# An antibody Fv against a Roadblock/LC7 domain protein

The target was a Roadblock/LC7 domain-containing protein from Chloroflexota: MSQLHQLVPLSDEMRGAQFTAFLGGPVPDGVRLGRYPTADEIRAAFGRLNESVRHMVQDKSGKSWSLAVMDGAHEALRIDARLRGQTEMLFTVSGDRHLLEALVAQLPRNCGSFLIMTDGQNPVIVTAEG

The starting antibody, heavy chain (HC) then light chain (LC), was: VH: QVQLQESGPGLVAPSQSLSITCTVSGFSLTDYIVNWVRQPPGKGLEWLGMIYGDGATSYNSALKSRLSISKDNSKSQVFLKMNSLHTDDTARYYCARMDVSSFGYWGQGTTVTVSS VL: DIVLTQSPASLSASVGETVTITCRASGNIGYLLAWYQQKQGKSPQLLVYYADDLADGVPSRFSGSGSGTQYSLKINSLQPDDFGSYYCQHSFSDRTFGGGTKLEIK

Predicted structure:
Amino acid sequence: MSQLHQLVPLSDEMRGAQFTAFLGGPVPDGVRLGRYPTADEIRAAFGRLNESVRHMVQDKSGKSWSLAVMDGAHEALRIDARLRGQTEMLFTVSGDRHLLEALVAQLPRNCGSFLIMTDGQNPVIVTAEG
Amino acid sequence: QVQLQESGPGLVAPSQSLSITCTVSGFSLTDYIVNWVRQPPGKGLEWLGMIYGDGATSYNSALKSRLSISKDNSKSQVFLKMNSLHTDDTARYYCARMDVSSFGYWGQGTTVTVSS
Amino acid sequence: DIVLTQSPASLSASVGETVTITCRASGNIGYLLAWYQQKQGKSPQLLVYYADDLADGVPSRFSGSGSGTQYSLKINSLQPDDFGSYYCQHSFSDRTFGGGTKLEIK
């Protein structure tokens, strides 16, 4: 099922925190961000799931990129990364939530944990274990 | 310099097939999605479909049964084919390069008239 | 499927006025919205992407806003060159356009 998600890397000090969904809005001031995975790290994580990346686009400034995995004619998962300000990236994701959770679990361990907010559902935290 | 240019048949009879070529320069078709959009005279823009760098395709669900998009990376060409033409398919046809999430570069478009 | 509803379908305004065009999505599209300007006889041109980022070369009197299902394009201090049609487009699931808004200068 294709759904709207937001993916937010969390710093280690956010372990055990409780979150109210803020999907589609700014990241609240109390949320401390972790390290953002690169497009190459996400591609590698998809490779560990036997998913091949079909598309990768980056603008010339490096401020934005998009990465998708296909299921036939449909995007099973697409990640749009957009730099906000100097250091914060907005990760907007469309696609299947279970695939997104599986992808996060395959990211390098030094990425730590991620908040996944899904339209119409409670947020969850998933830890990178790659 | 990024450029896209459409070339099509101009006039086509109903029930026949339409073939349009988008020739690109300044970028590799393996790196970018190319989209097809049409605009009937005096009407709005209608997204038709797209082709990914690896050749995967996605189509407007209302037109999917009649559309086929393909490409030749070595010739820098993207192809649109539409079968079973109606007079309602009369439009200006555009190709556009997708820049991350939006269409930053468009061709001039080519007009196709479907008339007996 | 996400449907985009633009309003108004047309409007007339005078040079120097401020106008606002809206785009409503049938479901949450999470900033994945762009605005295009199309002048008579020309190809569309990107104005705004990700709801509120101006494309290169677009005058600062244009601004986009919104989130979730409600988005707007605002044109401050309307100029004669702003005459034409405006389209919103989402990139959440497919790449469909809104129905358009024709802006006529009084």

The site lay mostly across the target's strands. The heavy chain faced Arg54, His55, Ser64 and Glu75, while the light chain stretched from Leu4 and the Gly24 loop to Asp80 and Arg82. Numbering is sequential along each chain, and residues without HC or LC belong to the target. Nothing was measured in a lab: every structure and every outcome was computed.

## Around Arg54, Asp80 and Arg82

We began with arginine in place of HC Asp31, which grazed Met56 and Val57, and glycine in place of HC Asp54, which formed a salt bridge with Arg54. The pair ranked lower than the start. No reliable pose emerged, but trading acids for added positive charge may have suited the Arg54 region poorly.

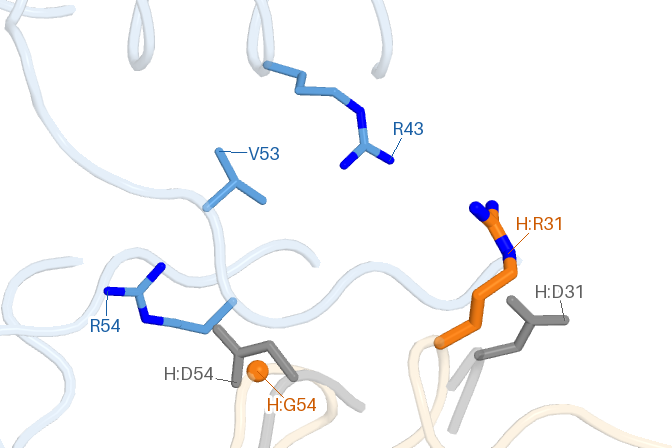
Arginine in place of HC Asp31 and glycine in place of HC Asp54, with target Arg43, Val53 and Arg54; old side chains are gray, new ones orange and target residues blue. Here and below, any dashes link polar atoms that lie close in one sampled model; some don't hold up in repeat predictions, and the text doesn't count them.

The second trial put glutamate in place of LC Leu32, which lay against Asp80 and Thr92, and lysine in place of LC Arg95, which paired with Glu75 near Arg78. This design was predicted to bind far worse, and its placement was uncertain. An acid beside Asp80 could have been repelled, though the lysine may also have contributed.

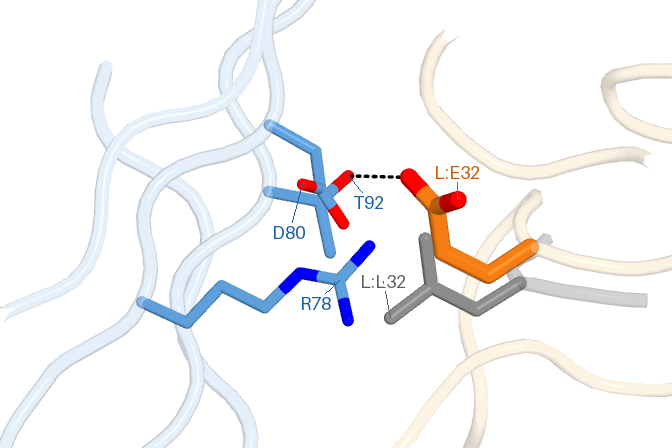
Glutamate in place of LC Leu32, with target Arg78, Asp80 and Thr92.

Next came glutamate in place of HC Gly53, which had no steady contact, and histidine in place of HC Val100, which rested on Ser64, Trp65 and Ser66. The result was a better predicted binder, and both edits stayed. The glutamate hydrogen-bonded to the Met56 backbone, while the histidine touched Asp59 and bonded to Ser64. Either new polar link might explain the gain.

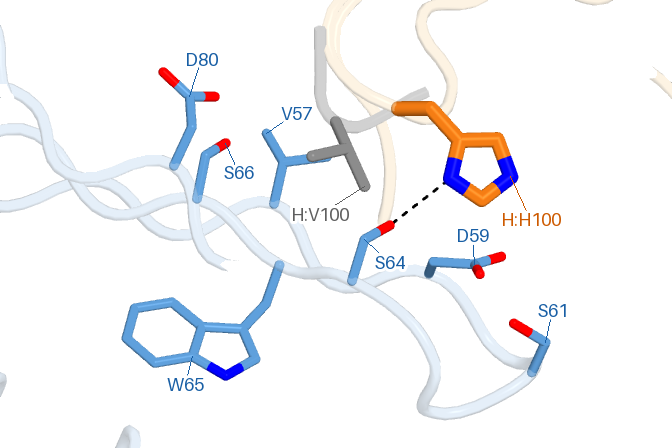
Histidine in place of HC Val100, with target Asp59, Ser64, Trp65 and Ser66.

In the fourth trial we had glycine in place of LC Asp53, a salt-bridge partner of Arg82. The edit was expected to enhance affinity and was kept. Glycine hardly reached Arg82, but hydrogen bonds appeared from HC His100 to Asp59 and from LC Asn28 to Asp119. Perhaps the loop settled more easily, with LC Asp52 still available to balance the arginine.

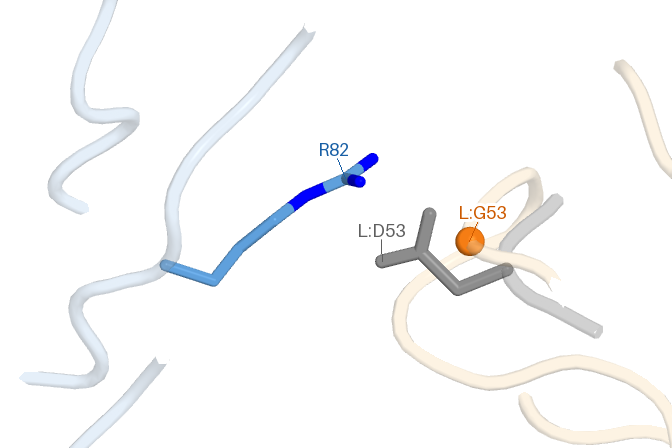
Glycine in place of LC Asp53, with target Arg82.

## Around His55, Ser64 and the Gly24 loop

Then came leucine in place of HC Glu53, which touched His55 and bonded to the Met56 backbone, and methionine in place of LC Asn28, which touched Leu4 and bonded to Asp119. The pair ranked far below the best design so far. Leucine still met His55 and methionine found Leu23, but neither kept the hydrogen bonds, a plausible cause of the drop.

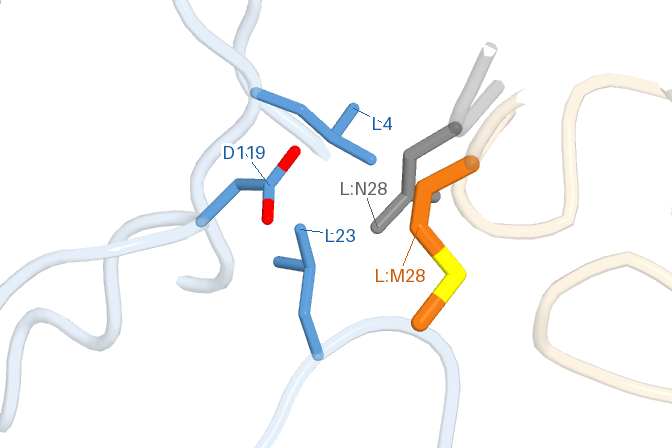
Methionine in place of LC Asn28, with target Leu4, Leu23 and Asp119.

The sixth trial combined threonine in place of HC His100, then bonded to Asp59 and Ser64, with alanine in place of LC Gly30, which skimmed Leu4 and Thr92. This design was predicted to bind better, so both were carried forward. Threonine nestled against Ser64 and Trp65, its backbone bonding to Ser66 and Arg78. Alanine met Leu4 and Gln6, its backbone bonding to Thr92. Small side chains may have let both loops sit snugly.

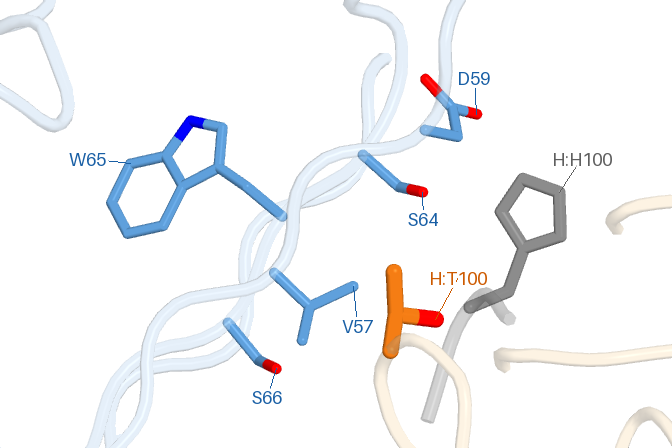
Threonine in place of HC His100, with target Asp59, Ser64, Trp65 and Ser66.

We moved to glycine in place of HC Ser101, which brushed Arg78 and Asp80, and aspartate in place of LC Tyr31. That tyrosine covered Gly24, Gly25, Arg84 and Leu90 and bonded to the Gly25 backbone. The variant was expected to be a much weaker binder and had no dependable pose. Losing the broad ring was a possible cause, as was a looser heavy-chain loop.

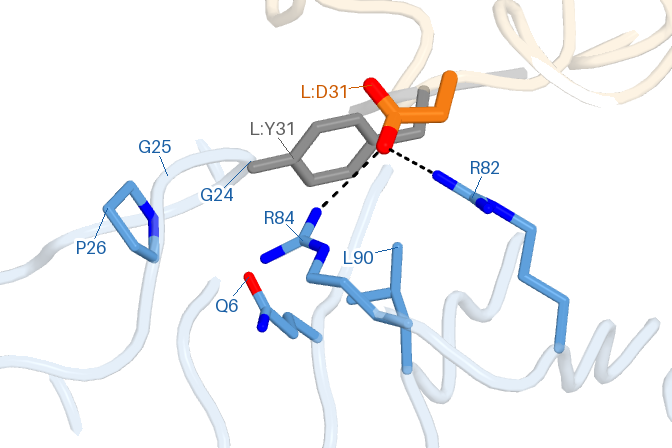
Aspartate in place of LC Tyr31, with target Gly24, Gly25, Arg84 and Leu90.

The eighth trial paired phenylalanine in place of HC Thr100, which sat on Ser64 and Trp65, with valine in place of LC Tyr31 at the Gly24 loop. It ranked far lower, again without a trustworthy pose. Phenylalanine may have crowded the strand, or valine may have been too short to span the tyrosine's patch.

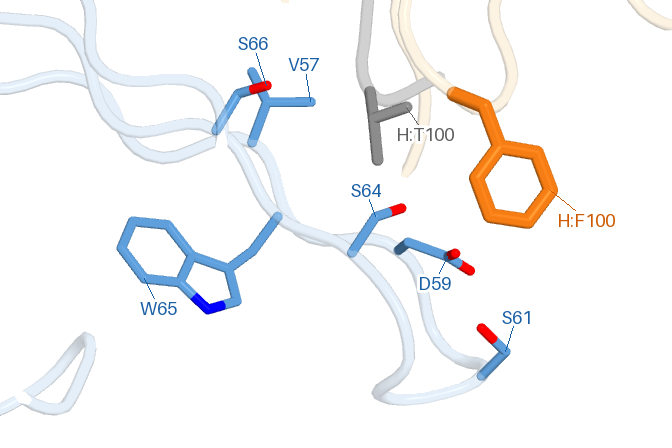
Phenylalanine in place of HC Thr100, with target Val57, Ser64, Trp65 and Ser66.

Next we saw glycine in place of both HC Glu53, by now hydrogen-bonded to His55, and LC Ala30, which touched Leu4 and Gln6. Together these reversions were expected to reduce affinity sharply. HC Gly53 scarcely reached His55, and LC Gly30 kept only its backbone bond to Thr92. At least one of the missing side chains had apparently helped seat the antibody.

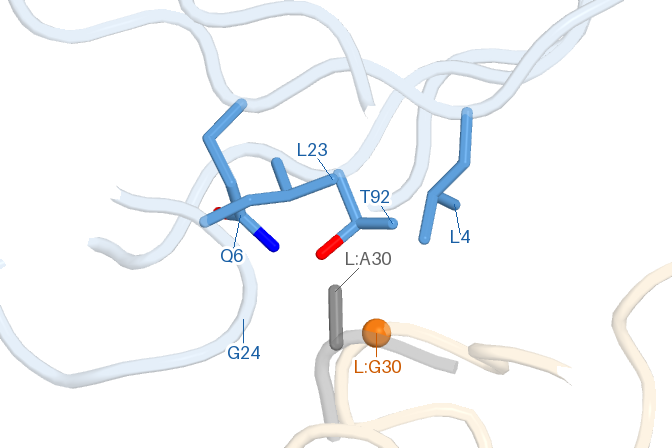
Glycine in place of LC Ala30, with target Leu4, Gln6 and Thr92.

## Around Arg78 and the flanks of the site

The tenth trial brought asparagine in place of LC Tyr49, a framework residue lying against Arg82, and tyrosine in place of LC Arg95, whose charge sat close to Arg78. The design ranked higher and became the best so far. Both new residues made only glancing contact, while LC Tyr50 moved from Leu90 and Thr92 to touch Ser64 and hydrogen-bond to Asp80. That shift, or relief of the repulsion with Arg78, could account for the gain.

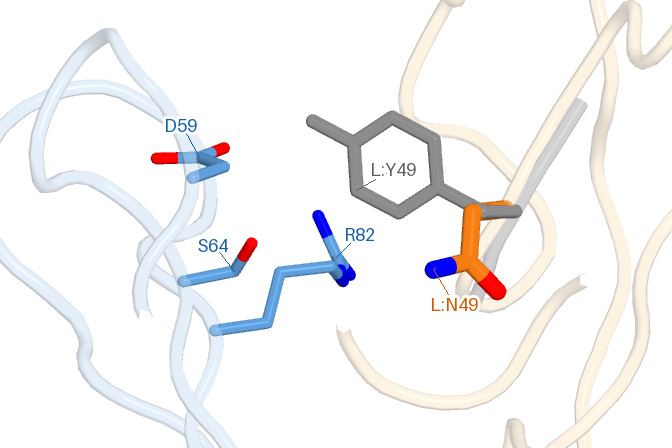
Asparagine in place of LC Tyr49, with target Asp59, Ser64 and Arg82.

We then had a lone edit, histidine in place of HC Glu53, the hydrogen-bond partner of His55. It made a far poorer predicted binder. The ring lay against Arg54 and His55 without that bond, and a new bond from LC Tyr95 to Arg78 did not compensate. This suggested that the carboxylate mattered more than simply filling the space.

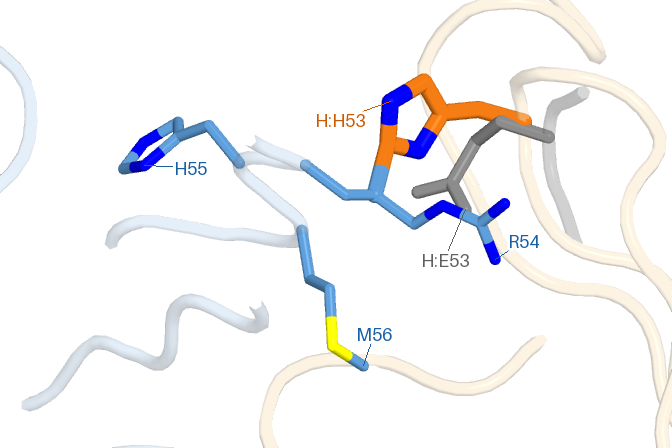
Histidine in place of HC Glu53, with target Arg54, His55 and Met56.

The twelfth trial put phenylalanine in place of LC Tyr31, then hydrogen-bonded to Arg84 and the Gly25 backbone. Predicted binding was about the same, and the tyrosine stayed. Phenylalanine lost those bonds but still covered Gly24, Gly25 and Leu90. The ring therefore seemed to matter more than the hydroxyl, consistent with the aspartate and valine trials.

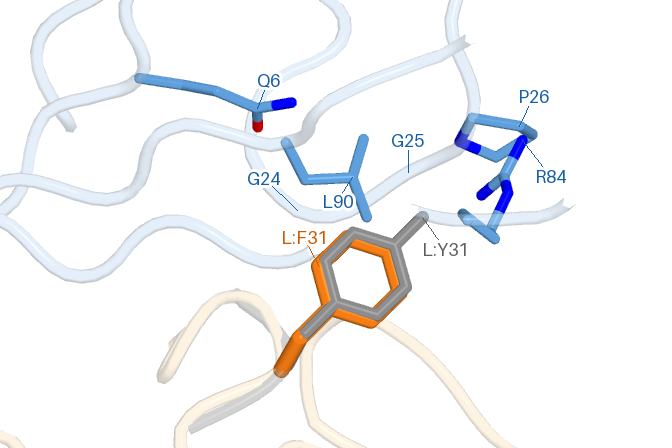
Phenylalanine in place of LC Tyr31, with target Gly24, Gly25, Arg84 and Leu90.

Next came glycine in place of HC Glu53, removing the His55 partner, with leucine in place of LC Phe92, which spread over Gln3, Leu4 and Ser94. The combination was predicted to bind much worse. Glycine made no lasting contact, leucine reached only Leu4, and LC Tyr50 lost its bond to Asp80. The missing glutamate might have been enough, leaving the leucine's share uncertain.

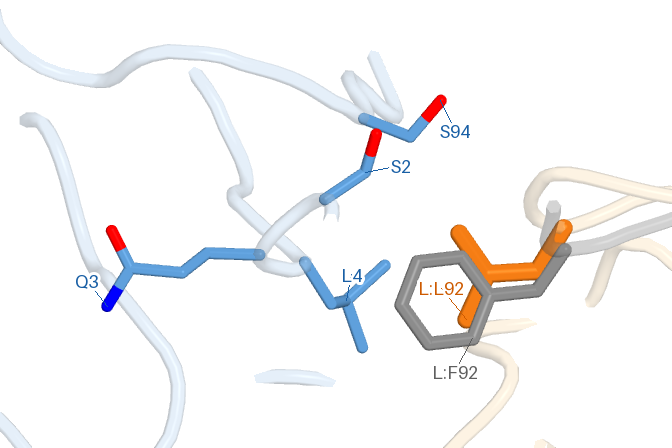
Leucine in place of LC Phe92, with target Gln3, Leu4 and Ser94.

## Across the strands, from Val57 to Arg82

The fourteenth trial used threonine in place of HC Asp99, which lightly touched His55, Val57 and Ser66, and isoleucine in place of LC Tyr95, which grazed Arg78. It ranked much lower. Threonine just brushed Val57, and isoleucine made no steady contact. Such faint contacts did not explain so large a loss.

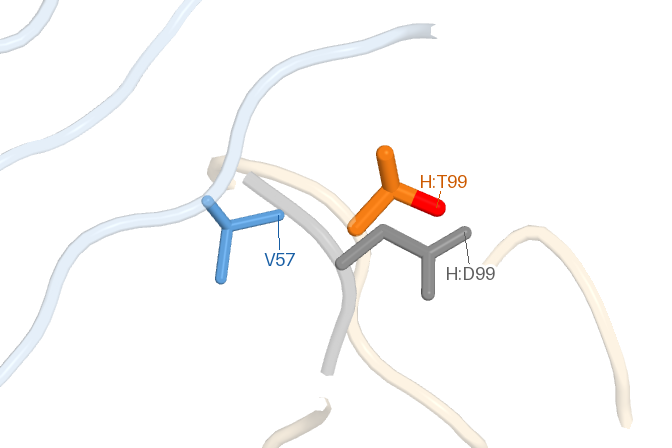
Threonine in place of HC Asp99, with target Val57.

Then we had serine in place of LC Tyr50, which lay across Ser64, Asp80 and Arg82 and hydrogen-bonded to Asp80. This edit was expected to reduce affinity greatly. Serine retained only Arg82, touching it and bonding to it through the backbone. It was presumably too short to bridge the strands as tyrosine had.

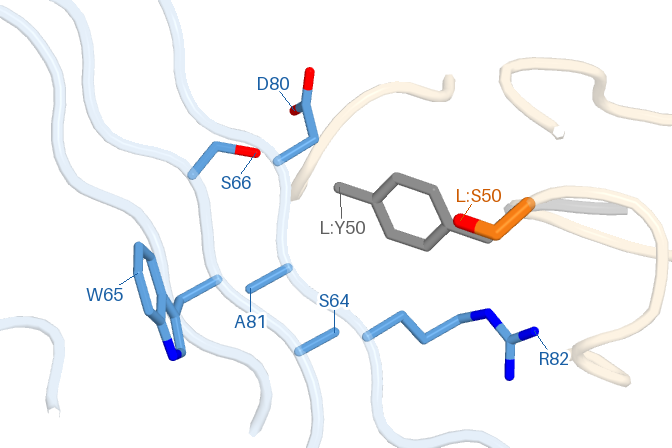
Serine in place of LC Tyr50, with target Ser64, Asp80 and Arg82.

The sixteenth trial put leucine in place of HC Ser101, at the fringe of Arg78 and Asp80. The design was expected to be a far weaker binder, and no pose was convincing. A bulky, nonpolar group may not have fitted beside those charges. Since the earlier glycine variant also ranked far lower, albeit with another edit, smallness alone might not suffice.

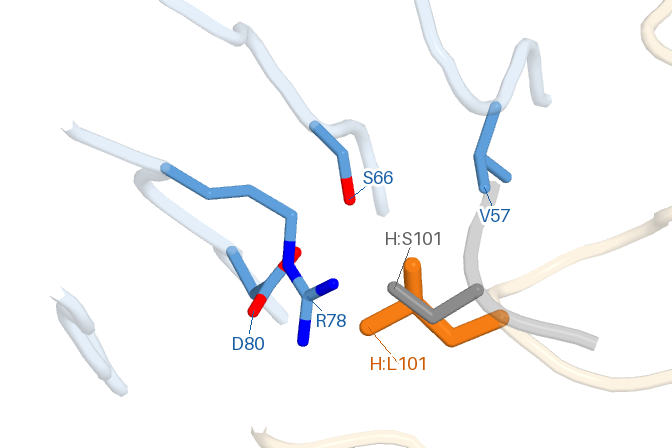
Leucine in place of HC Ser101, with target Ser66, Arg78 and Asp80.

After that came isoleucine in place of HC Tyr52, which rested on Met70 and hydrogen-bonded to Glu75. Predicted binding was far worse, and the pose was unresolved. Isoleucine offered neither a flat ring nor a hydroxyl, and either loss could have been responsible.

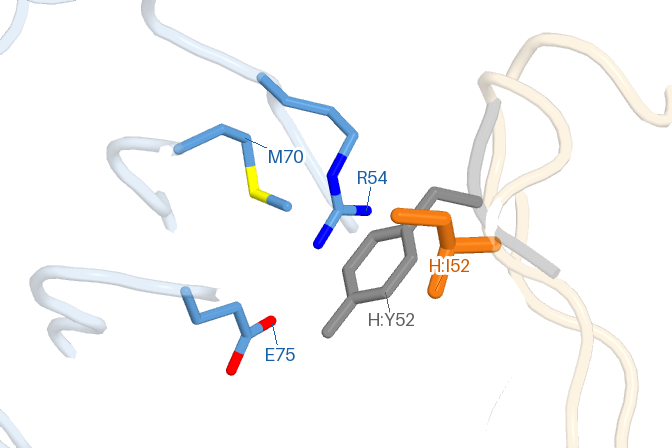
Isoleucine in place of HC Tyr52, with target Arg54, Met70 and Glu75.

## The whole interface

The best design overall came from the tenth trial and carried HC Glu53 and Thr100 with LC Ala30, Asn49, Gly53 and Tyr95. It ranked far above the start, with a confidently modelled interface.

Its sequence was: VH: QVQLQESGPGLVAPSQSLSITCTVSGFSLTDYIVNWVRQPPGKGLEWLGMIYEDGATSYNSALKSRLSISKDNSKSQVFLKMNSLHTDDTARYYCARMDTSSFGYWGQGTTVTVSS VL: DIVLTQSPASLSASVGETVTITCRASGNIAYLLAWYQQKQGKSPQLLVNYADGLADGVPSRFSGSGSGTQYSLKINSLQPDDFGSYYCQHSFSDYTFGGGTKLEIK

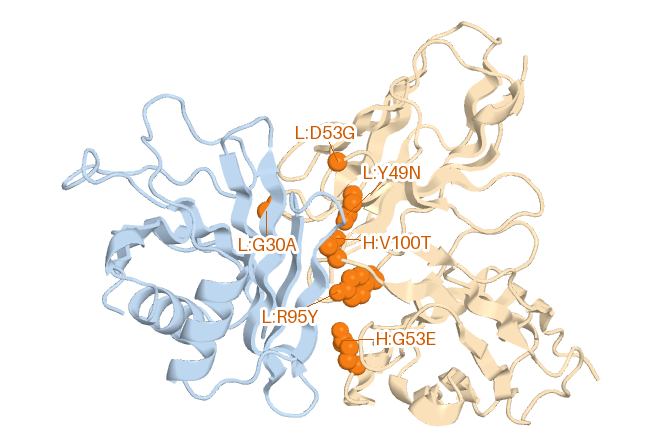
The final complex, with the target pale blue, the binder pale orange and side chains that differ from the start as orange spheres.

So what did this target want? The predictions favored aromatic rings across its surface: LC Tyr50 over Ser64, Asp80 and Arg82, HC Tyr52 at Met70 and Glu75, and tyrosine or phenylalanine at LC position 31 against the Gly24 loop. They also favored HC Glu53 bonded to His55, and serine over leucine at HC position 101.

Evidence from paired edits was less certain, but pointed to compact HC Thr100 and LC Ala30, acidic HC Asp54 at Arg54, uncharged LC Leu32 beside Asp80, and LC Asn28 and Phe92 near Leu4. Arg82 apparently did not need LC Asp53 while LC Asp52 remained. On the whole, the predictions argued against shrinking the aromatic anchors, replacing HC Glu53, adding bulk at HC positions 100 and 101, and placing like charges beside Arg78 or Asp80.